Client: The surface to cover is a patch of helix, strand and loop on a GNAT family acetyltransferase from Eubacteriales, greasy in the middle and positively charged around the edge. The binder is an antibody Fv, heavy chain HC and light chain LC, each numbered straight through from its first residue.

Target: MLERMQLFPLNFYKKAKFNGSMGKMNYRLAKEEKKTDEENSETILVGSIWEGPFIYDKIPQEKITKREFPFAEEGICQAMDWFNEEGEKMNREV

Starting HC and LC: VH: QVHLEESGGGLVKPGGSLRLSCVASGFTFDYADMSWIRQAPGKGLEWLSYINNEGDTISNADSMKGRFTISRDNARSSLYLQVHSLRVEDTAVYYCARSEFTNPDNFGILDHWGQGTLVTVSS VL: QSALTQPPSASGTPGQRVTISCSGSSSKFERSPIHWYQQLPGTAPKLLIYSNNKRASGVPDRFSGSRSGTSASLAISGLRSEDEADYYCAAVDLDDVTAVFGTGTKVTVL

Computed backbone of the complex, before any changes:
């Protein structure tokens, strides 16, 4: 199971993307810009999960489950909880 | 067998440029993050630059910004370091190294290194 | 920016335990995992310990790592002549996504 320190500080996500695996489940946490109107956007964190063996770039989008979180410490904690919950479910499936 | 082979080193005059290459084999190159590290003669290790598996996240040491450009060609299993405005203090063995990117425990580790290529900057 | 500081040298006789410290001067390294690399004379570095205390594949259990705050330690128990090498700690500055190596420690087997 992931612990908060393993998901790195918020500043990491300003520049980089976090990928990892938890048994069968692959996951990614990355910054995205979500348009709020034609000229404005909001920075968010997007968590992505999928079953291996392919990396994010190589898997069809429809096989990736995504969830949005605030671009803030609380968003990282929410993403961690979601990854742990979904990873536990996926790794129990035979 | 994981193998990384650096090339492109040699003797160059100050102000010159070089393109270093690192060819990878024995693993799926586009699943790995890559780094360049150098070691001046008789000195310690100095991290230079990092590029993620997708090639869209790059980080450079402060000492290298503006002069060194990392890139990768996943179709050719190759990593590059373009070096401009070379100075005598850039004389070093240059290593490429792989980070297998599978979980938080191993982020940024350099789990396999090439043999290095020597760059000598001398008038 | 402060480097990771290591003693320049350490020594022991075969069978002894040798420890090498790695001290970060910045609180940003408090959260960053510490890794250790071994560089045998005339060779490229090799990953030895990662994430503070995990041994890389093929590394004997006489090598161990530990971490307290911004400081880390590599221990070599049962010292052997083949352990004569330079040892570097390393960390990632997770805020800037940059890496740093320690100053290096030359281990001599007497």

What does the starting binder touch?

Consultant: Everything here, structures and outcomes alike, is computed; no binding has been measured. In the model, HC Pro104 and Phe107 and LC Leu94 and Val97 cover the greasy centre, where target Phe8, Phe12 and Phe18 sit. Around it, HC Asp30 pairs with target Lys58, HC Glu54 with Lys17 and Arg28, and HC Asp56 with Lys17. Every candidate combines substitutions, so credit is hard to assign.

Client: Start with LC R31Y/D96E. How does it stack up against the parent sequence on predicted binding?

Consultant: LC Arg31 only grazes target Met5, and LC Asp96 reaches Lys15 through its backbone. The prediction is roughly level, so the parent sequence stays. Tyr31 now rests on Met5 and Pro9, and Glu96 forms a salt bridge with Lys15. LC Asp95, however, loses its contact with Pro9 and its hydrogen bond to Asn11, which may cancel the gain.

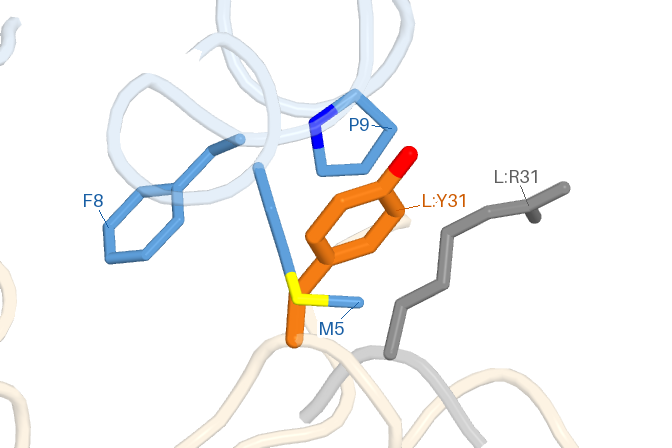
LC R31Y near target Met5, Phe8 and Pro9, with the old side chain gray, the new one orange and the target blue. Throughout, dashed lines are the polar contacts of just the one model drawn; the description keeps to bonds found in a majority of the models.

Client: Next, HC T57W/F107I. Does it gain or lose predicted affinity for the target?

Consultant: HC Thr57 sits against target Ala16, and HC Phe107 against Phe8 and Phe12. It loses affinity, by a large predicted margin, and is dropped. The model cannot place this candidate reliably, so there are no new contacts to read. Tryptophan's bulk beside Ala16 is one plausible problem.

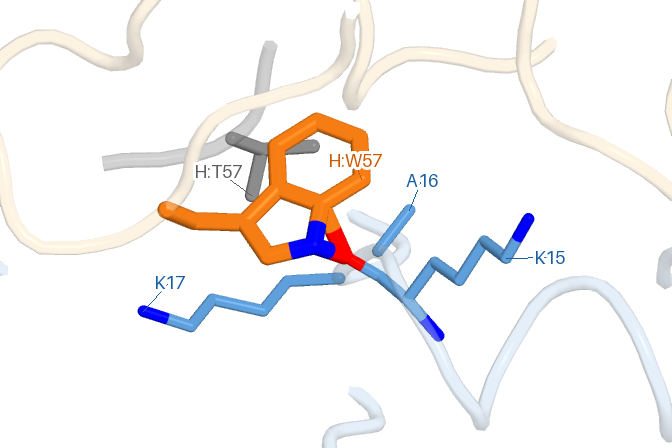
HC T57W beside target Lys15, Ala16 and Lys17.

Client: The same position again, with a different partner: HC T57S/T102L. Tell me what it does to predicted affinity.

Consultant: Thr57 touches Ala16, while HC Thr102 hydrogen-bonds to target Ser21 through its backbone. The prediction is that affinity rises, and both substitutions carry forward. Ser57 touches Ala16 and Lys17, and its side chain hydrogen-bonds to Lys17's backbone. Leu102 makes only light contact with Ser21. HC Tyr31 gains Asn26 and Pro53, but HC Glu54 loses its salt bridge with Arg28 and Asp56 its own with Lys17. Serine's small, polar side chain probably suits this tight spot; the contacts don't show what Leu102 adds.

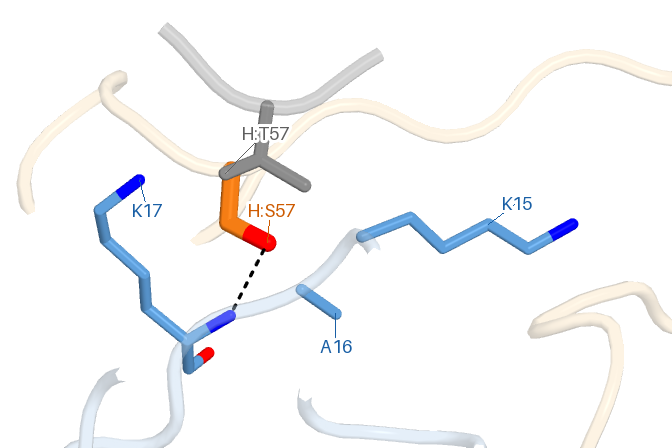
HC T57S beside target Lys15, Ala16 and Lys17.

Client: Now HC D56I/LC R31F. Would you classify it as affinity-enhancing, affinity-reducing or neutral, as predicted?

Consultant: In the new parent sequence, HC Asp56 lies along target Lys17, hydrogen-bonds to it through its backbone, and pairs with Arg28. LC Arg31 has no lasting contact. The candidate is predicted to be strongly affinity-reducing, and is dropped. No reliable placement emerges. Isoleucine has no charge to offer Arg28, which probably hurts.

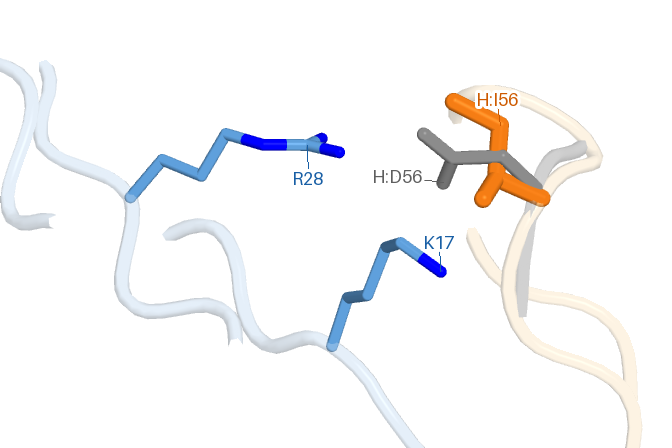
HC D56I near target Lys17 and Arg28, with the variant laid onto the earlier design's pose.

Client: Three at once: HC F101D/F107Y with LC L94F. How does that compare with the parent sequence on predicted binding?

Consultant: HC Phe101 has no steady contact. HC Phe107 touches target Phe8, Phe12 and Phe18, and LC Leu94 touches Phe8 and Pro9. The candidate is predicted to be ahead, so all three carry forward. Asp101 hydrogen-bonds to Ser21 through its backbone, while Tyr107 and Phe94 keep the contacts of the residues they replace. An aromatic ring at LC 94 may suit Phe8 and Pro9, but the contacts cannot say which substitution matters most.

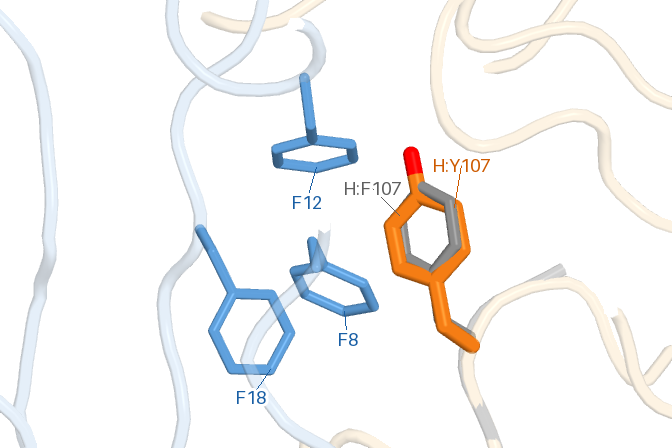
HC F107Y among target Phe8, Phe12 and Phe18.

Client: HC D105W/Y107F with LC R31Y. Does predicted affinity go up or down?

Consultant: HC Asp105 hydrogen-bonds to target Gln6, Tyr107 touches the three phenylalanines, and LC Arg31 has no steady contact. Affinity is predicted to fall, and the parent sequence stands. Trp105 spreads over Met5, Gln6 and Phe8 but gives up the hydrogen bond, Phe107 keeps only Phe8, and LC Tyr31 just brushes Met5. The large tryptophan may be crowding its neighbours.

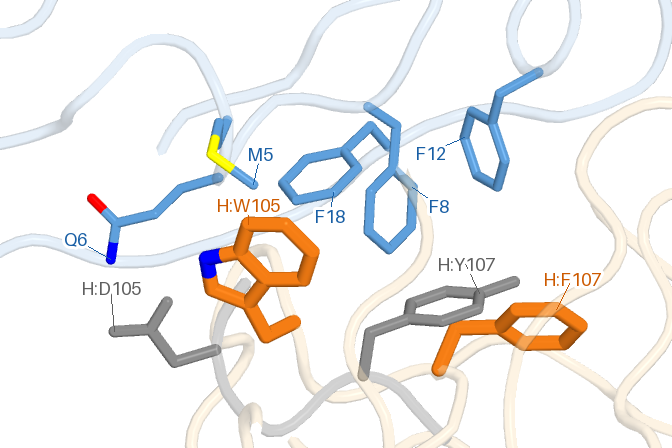
HC D105W and Y107F near target Met5, Gln6, Phe8, Phe12 and Phe18.

Client: HC D30F/LC V97F. Tell me what that does to predicted affinity.

Consultant: HC Asp30 rests on target Ile55, and LC Val97 on Phe12, Lys15 and Ala16. The prediction is a large drop, so neither is kept. The model offers no trustworthy pose. Phenylalanine may simply be too big for valine's place.

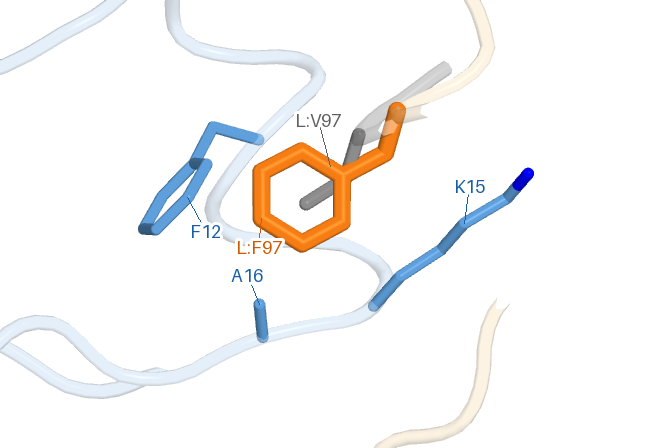
LC V97F near target Phe12, Lys15 and Ala16.

Client: HC E54L/LC D96N. Enhancing, reducing or neutral, by prediction?

Consultant: HC Glu54 lies against target Ile55 and Tyr56, and its side chain hydrogen-bonds to the backbone of Tyr56 and Asp57. LC Asp96 makes slight contact with Lys15. The candidate is predicted to be strongly affinity-reducing, and goes no further. Again there is no dependable pose. Leucine's side chain cannot form Glu54's hydrogen bonds, a likely part of the loss.

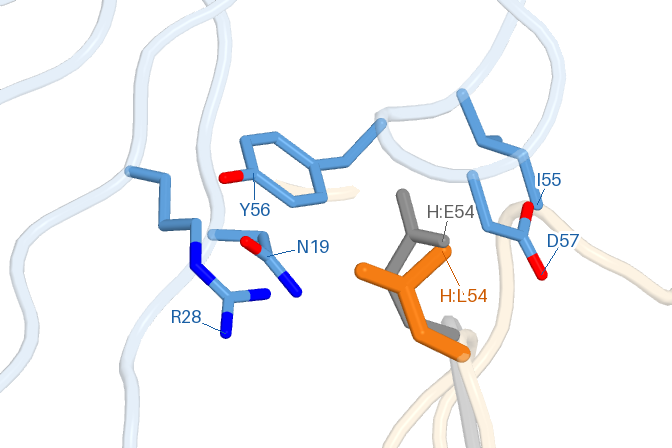
HC E54L near target Asn19, Arg28, Ile55, Tyr56 and Asp57.

Client: HC L102G/P104L with LC F94S. Where does it stand against the parent sequence on predicted binding?

Consultant: HC Leu102 covers target Asn19 and Gly20 and shares a backbone hydrogen bond with Ser21. HC Pro104 touches Gln6, Phe8 and Phe18, and LC Phe94 touches Phe8 and Pro9. The candidate is predicted to be far behind, and is set aside, with no pose to rely on. Glycine and serine both strip away greasy surface, which probably weakens the centre.

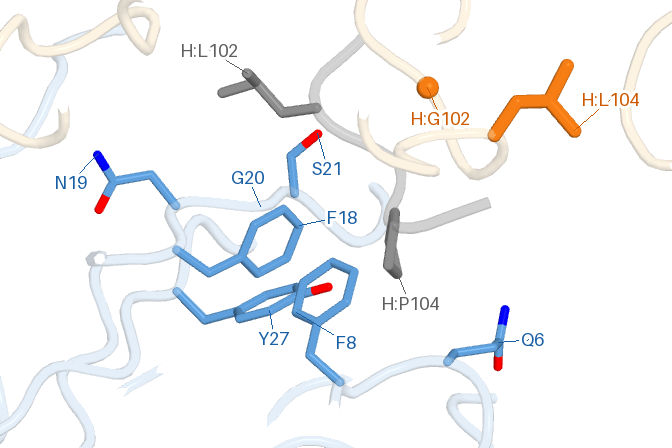
HC L102G and P104L near target Gln6, Phe8, Phe18, Asn19, Gly20, Ser21 and Tyr27, with the variant laid onto the earlier design's pose.

Client: HC Y31S/N52Q/Y107F. Is predicted affinity gained or lost?

Consultant: HC Tyr31 hydrogen-bonds to target Asn26 and to the backbone of Pro53, and also covers Ile55. HC Asn52 grazes Lys17 and Asn19, and Tyr107 touches the three phenylalanines. Affinity is lost, heavily, in the prediction, and the parent sequence remains. Ser31 reaches only Ile55, and Phe107 misses Phe18. Gln52 gains Ala16 and Lys17, and Asp30 and Glu54 form salt bridges with Lys58 and Lys17, yet the result is still poor. Serine is probably too small to replace tyrosine.

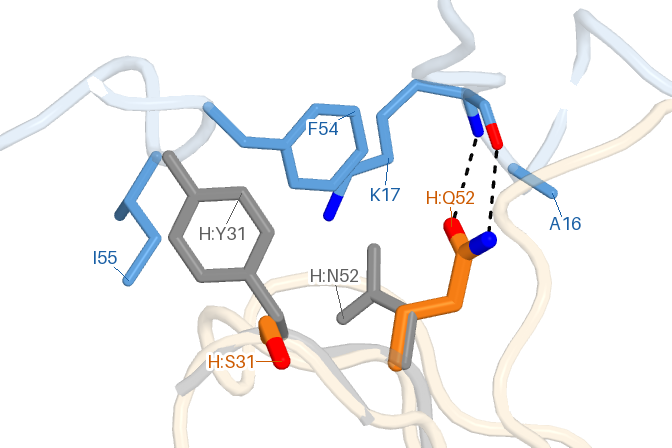
HC Y31S and N52Q near target Ala16, Lys17, Phe54 and Ile55, with the old binder laid onto the new pose.

Client: HC N53T/LC F94Y. What happens to predicted affinity?

Consultant: HC Asn53 hydrogen-bonds to target Asn19, and LC Phe94 sits on Phe8 and Pro9. The prediction is a decline, so neither is adopted. Thr53 turns to Phe54, and Tyr94 adds Phe12. Glu54 picks up a hydrogen bond to Asn19, but Tyr31 loses Asn26. That lost polar contact may outweigh the gains.

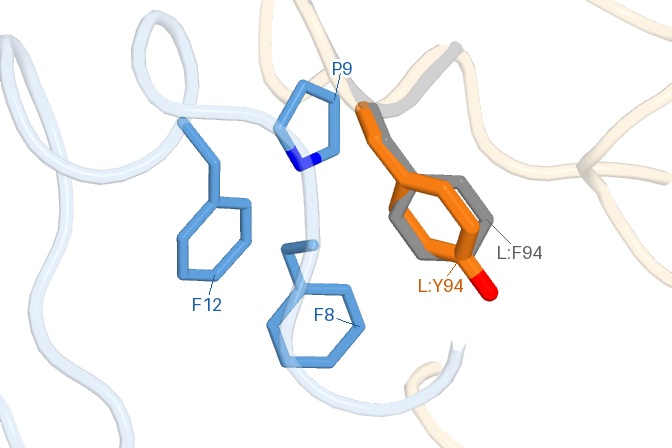
LC F94Y near target Phe8, Pro9 and Phe12.

Client: HC Y31V/L102I. How would you classify its predicted effect?

Consultant: Tyr31 holds target Asn26, Pro53 and Ile55; Leu102 holds Asn19, Gly20 and Ser21. The candidate is predicted to be strongly affinity-reducing, and is rejected. Val31 only skims Ile55, and Ile102 lightly meets Phe8 and Phe18 instead of its old partners. Asp105 also loses Gln6. Valine has neither tyrosine's ring nor its hydroxyl, a probable contributor.

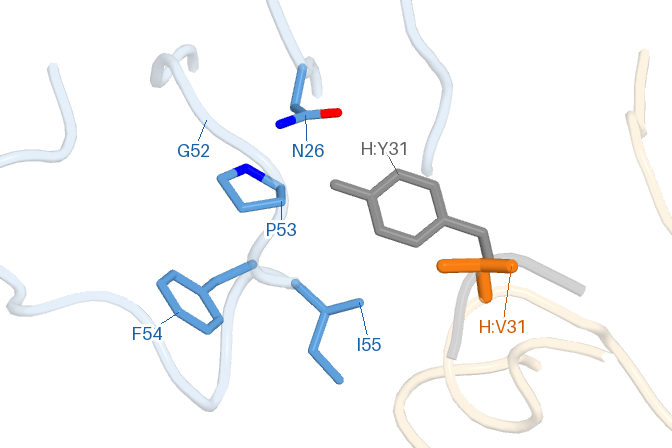
HC Y31V near target Asn26, Gly52, Pro53, Phe54 and Ile55.

Client: HC Y107F/LC D96E. How does it compare with the parent sequence on predicted binding?

Consultant: Tyr107 touches Phe8, Phe12 and Phe18, and LC Asp96 only grazes target Lys15. The candidate is predicted to be ahead, and both substitutions carry forward. Phe107 keeps all three contacts, and Glu96 forms a salt bridge with Lys15. Glutamate's longer acidic side chain probably helps it reach the lysine.

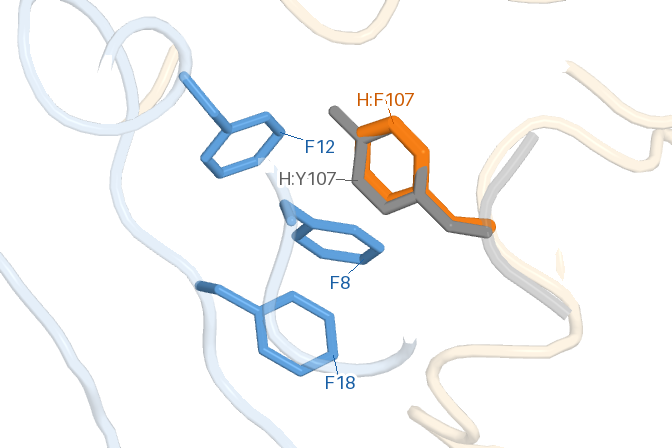
HC Y107F among target Phe8, Phe12 and Phe18.

Client: HC N53V/P104T/F107D. Does it gain or lose predicted affinity?

Consultant: Asn53 hydrogen-bonds to target Asn19, Pro104 touches Gln6, Phe8 and Phe18, and Phe107 meets the three phenylalanines. It loses affinity, by a wide predicted margin, and is discarded. The model settles on no reliable pose. A charged aspartate among phenylalanines is a likely fault.

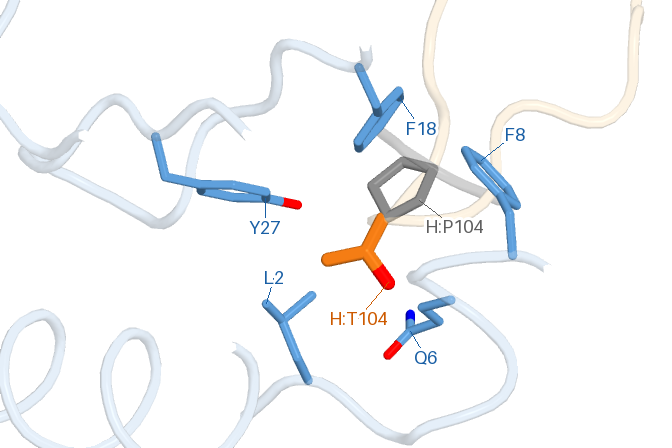
HC P104T near target Leu2, Gln6, Phe8, Phe18 and Tyr27, with the variant laid onto the earlier design's pose.

Client: HC D30M/P104M. Tell me its effect on predicted affinity.

Consultant: Asp30 touches target Ile55 and pairs with Lys58; Pro104 touches Gln6, Phe8 and Phe18. The prediction is a steep fall, and the parent sequence holds. Met104 gains Met5, Pro9 and a backbone hydrogen bond with Gln6, but loses Phe18. Met30 keeps Ile55 only, and Tyr31 loses Asn26. Methionine cannot pair with Lys58, which may be part of the cost.

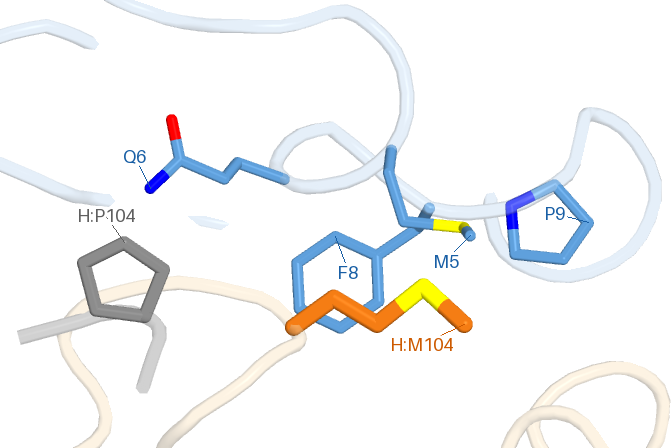
HC P104M near target Met5, Gln6, Phe8 and Pro9, with the old binder laid onto the new pose.

Client: Which design ends up best, then?

Consultant: The one that took on HC Y107F/LC D96E. Against the start it carries HC T57S/F101D/T102L and LC L94F/D96E, with HC Phe107 back to its original identity. It is predicted to bind far better than the start.

Final HC and LC: VH: QVHLEESGGGLVKPGGSLRLSCVASGFTFDYADMSWIRQAPGKGLEWLSYINNEGDSISNADSMKGRFTISRDNARSSLYLQVHSLRVEDTAVYYCARSEDLNPDNFGILDHWGQGTLVTVSS VL: QSALTQPPSASGTPGQRVTISCSGSSSKFERSPIHWYQQLPGTAPKLLIYSNNKRASGVPDRFSGSRSGTSASLAISGLRSEDEADYYCAAVDFDEVTAVFGTGTKVTVL

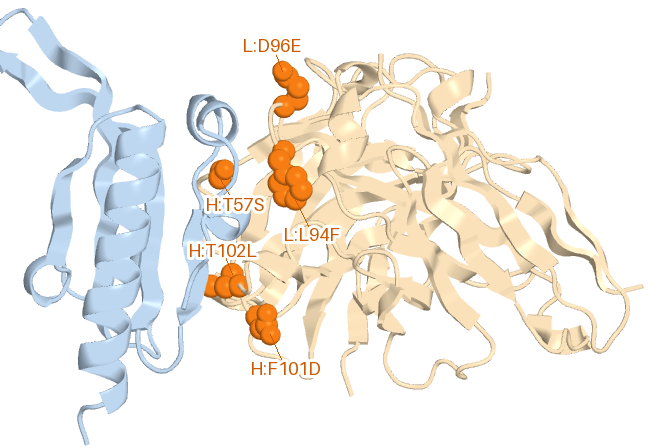
The whole final complex, target pale blue and binder pale orange, with side chains that differ from the start as orange spheres.

Client: What does this target want from a binder?

Consultant: The predictions favor a greasy centre with a polar, mostly acidic rim. At the centre, they favor an aromatic at HC 107, where Phe and Tyr both appear in improved designs, along with Phe at LC 94, Val at LC 97 and Pro at HC 104. Leu, Thr and Met at HC 104 all appear in candidates that fall badly, though never alone.

Around the rim, they favor acids facing the target's basic residues: HC Asp30 for Lys58, HC Asp56 for Arg28 and LC Glu96 for Lys15. HC Glu54 matters more for its hydrogen bonds to the Tyr56 and Asp57 backbone. HC Tyr31 looks valuable for reaching Asn26 and Pro53, HC Asn53 for Asn19, and HC Asp105 for Gln6. Small Ser57 fits beside Lys17, and Leu102 lies along Asn19 and Gly20.

What to avoid, on these predictions, is charge in the phenylalanine cluster, greasy replacements for the rim acids, and extra bulk at HC 57 or LC 97. New contacts alone are no guarantee either: several candidates gain some and still fall. Because substitutions always came together, these remain leads to test one at a time.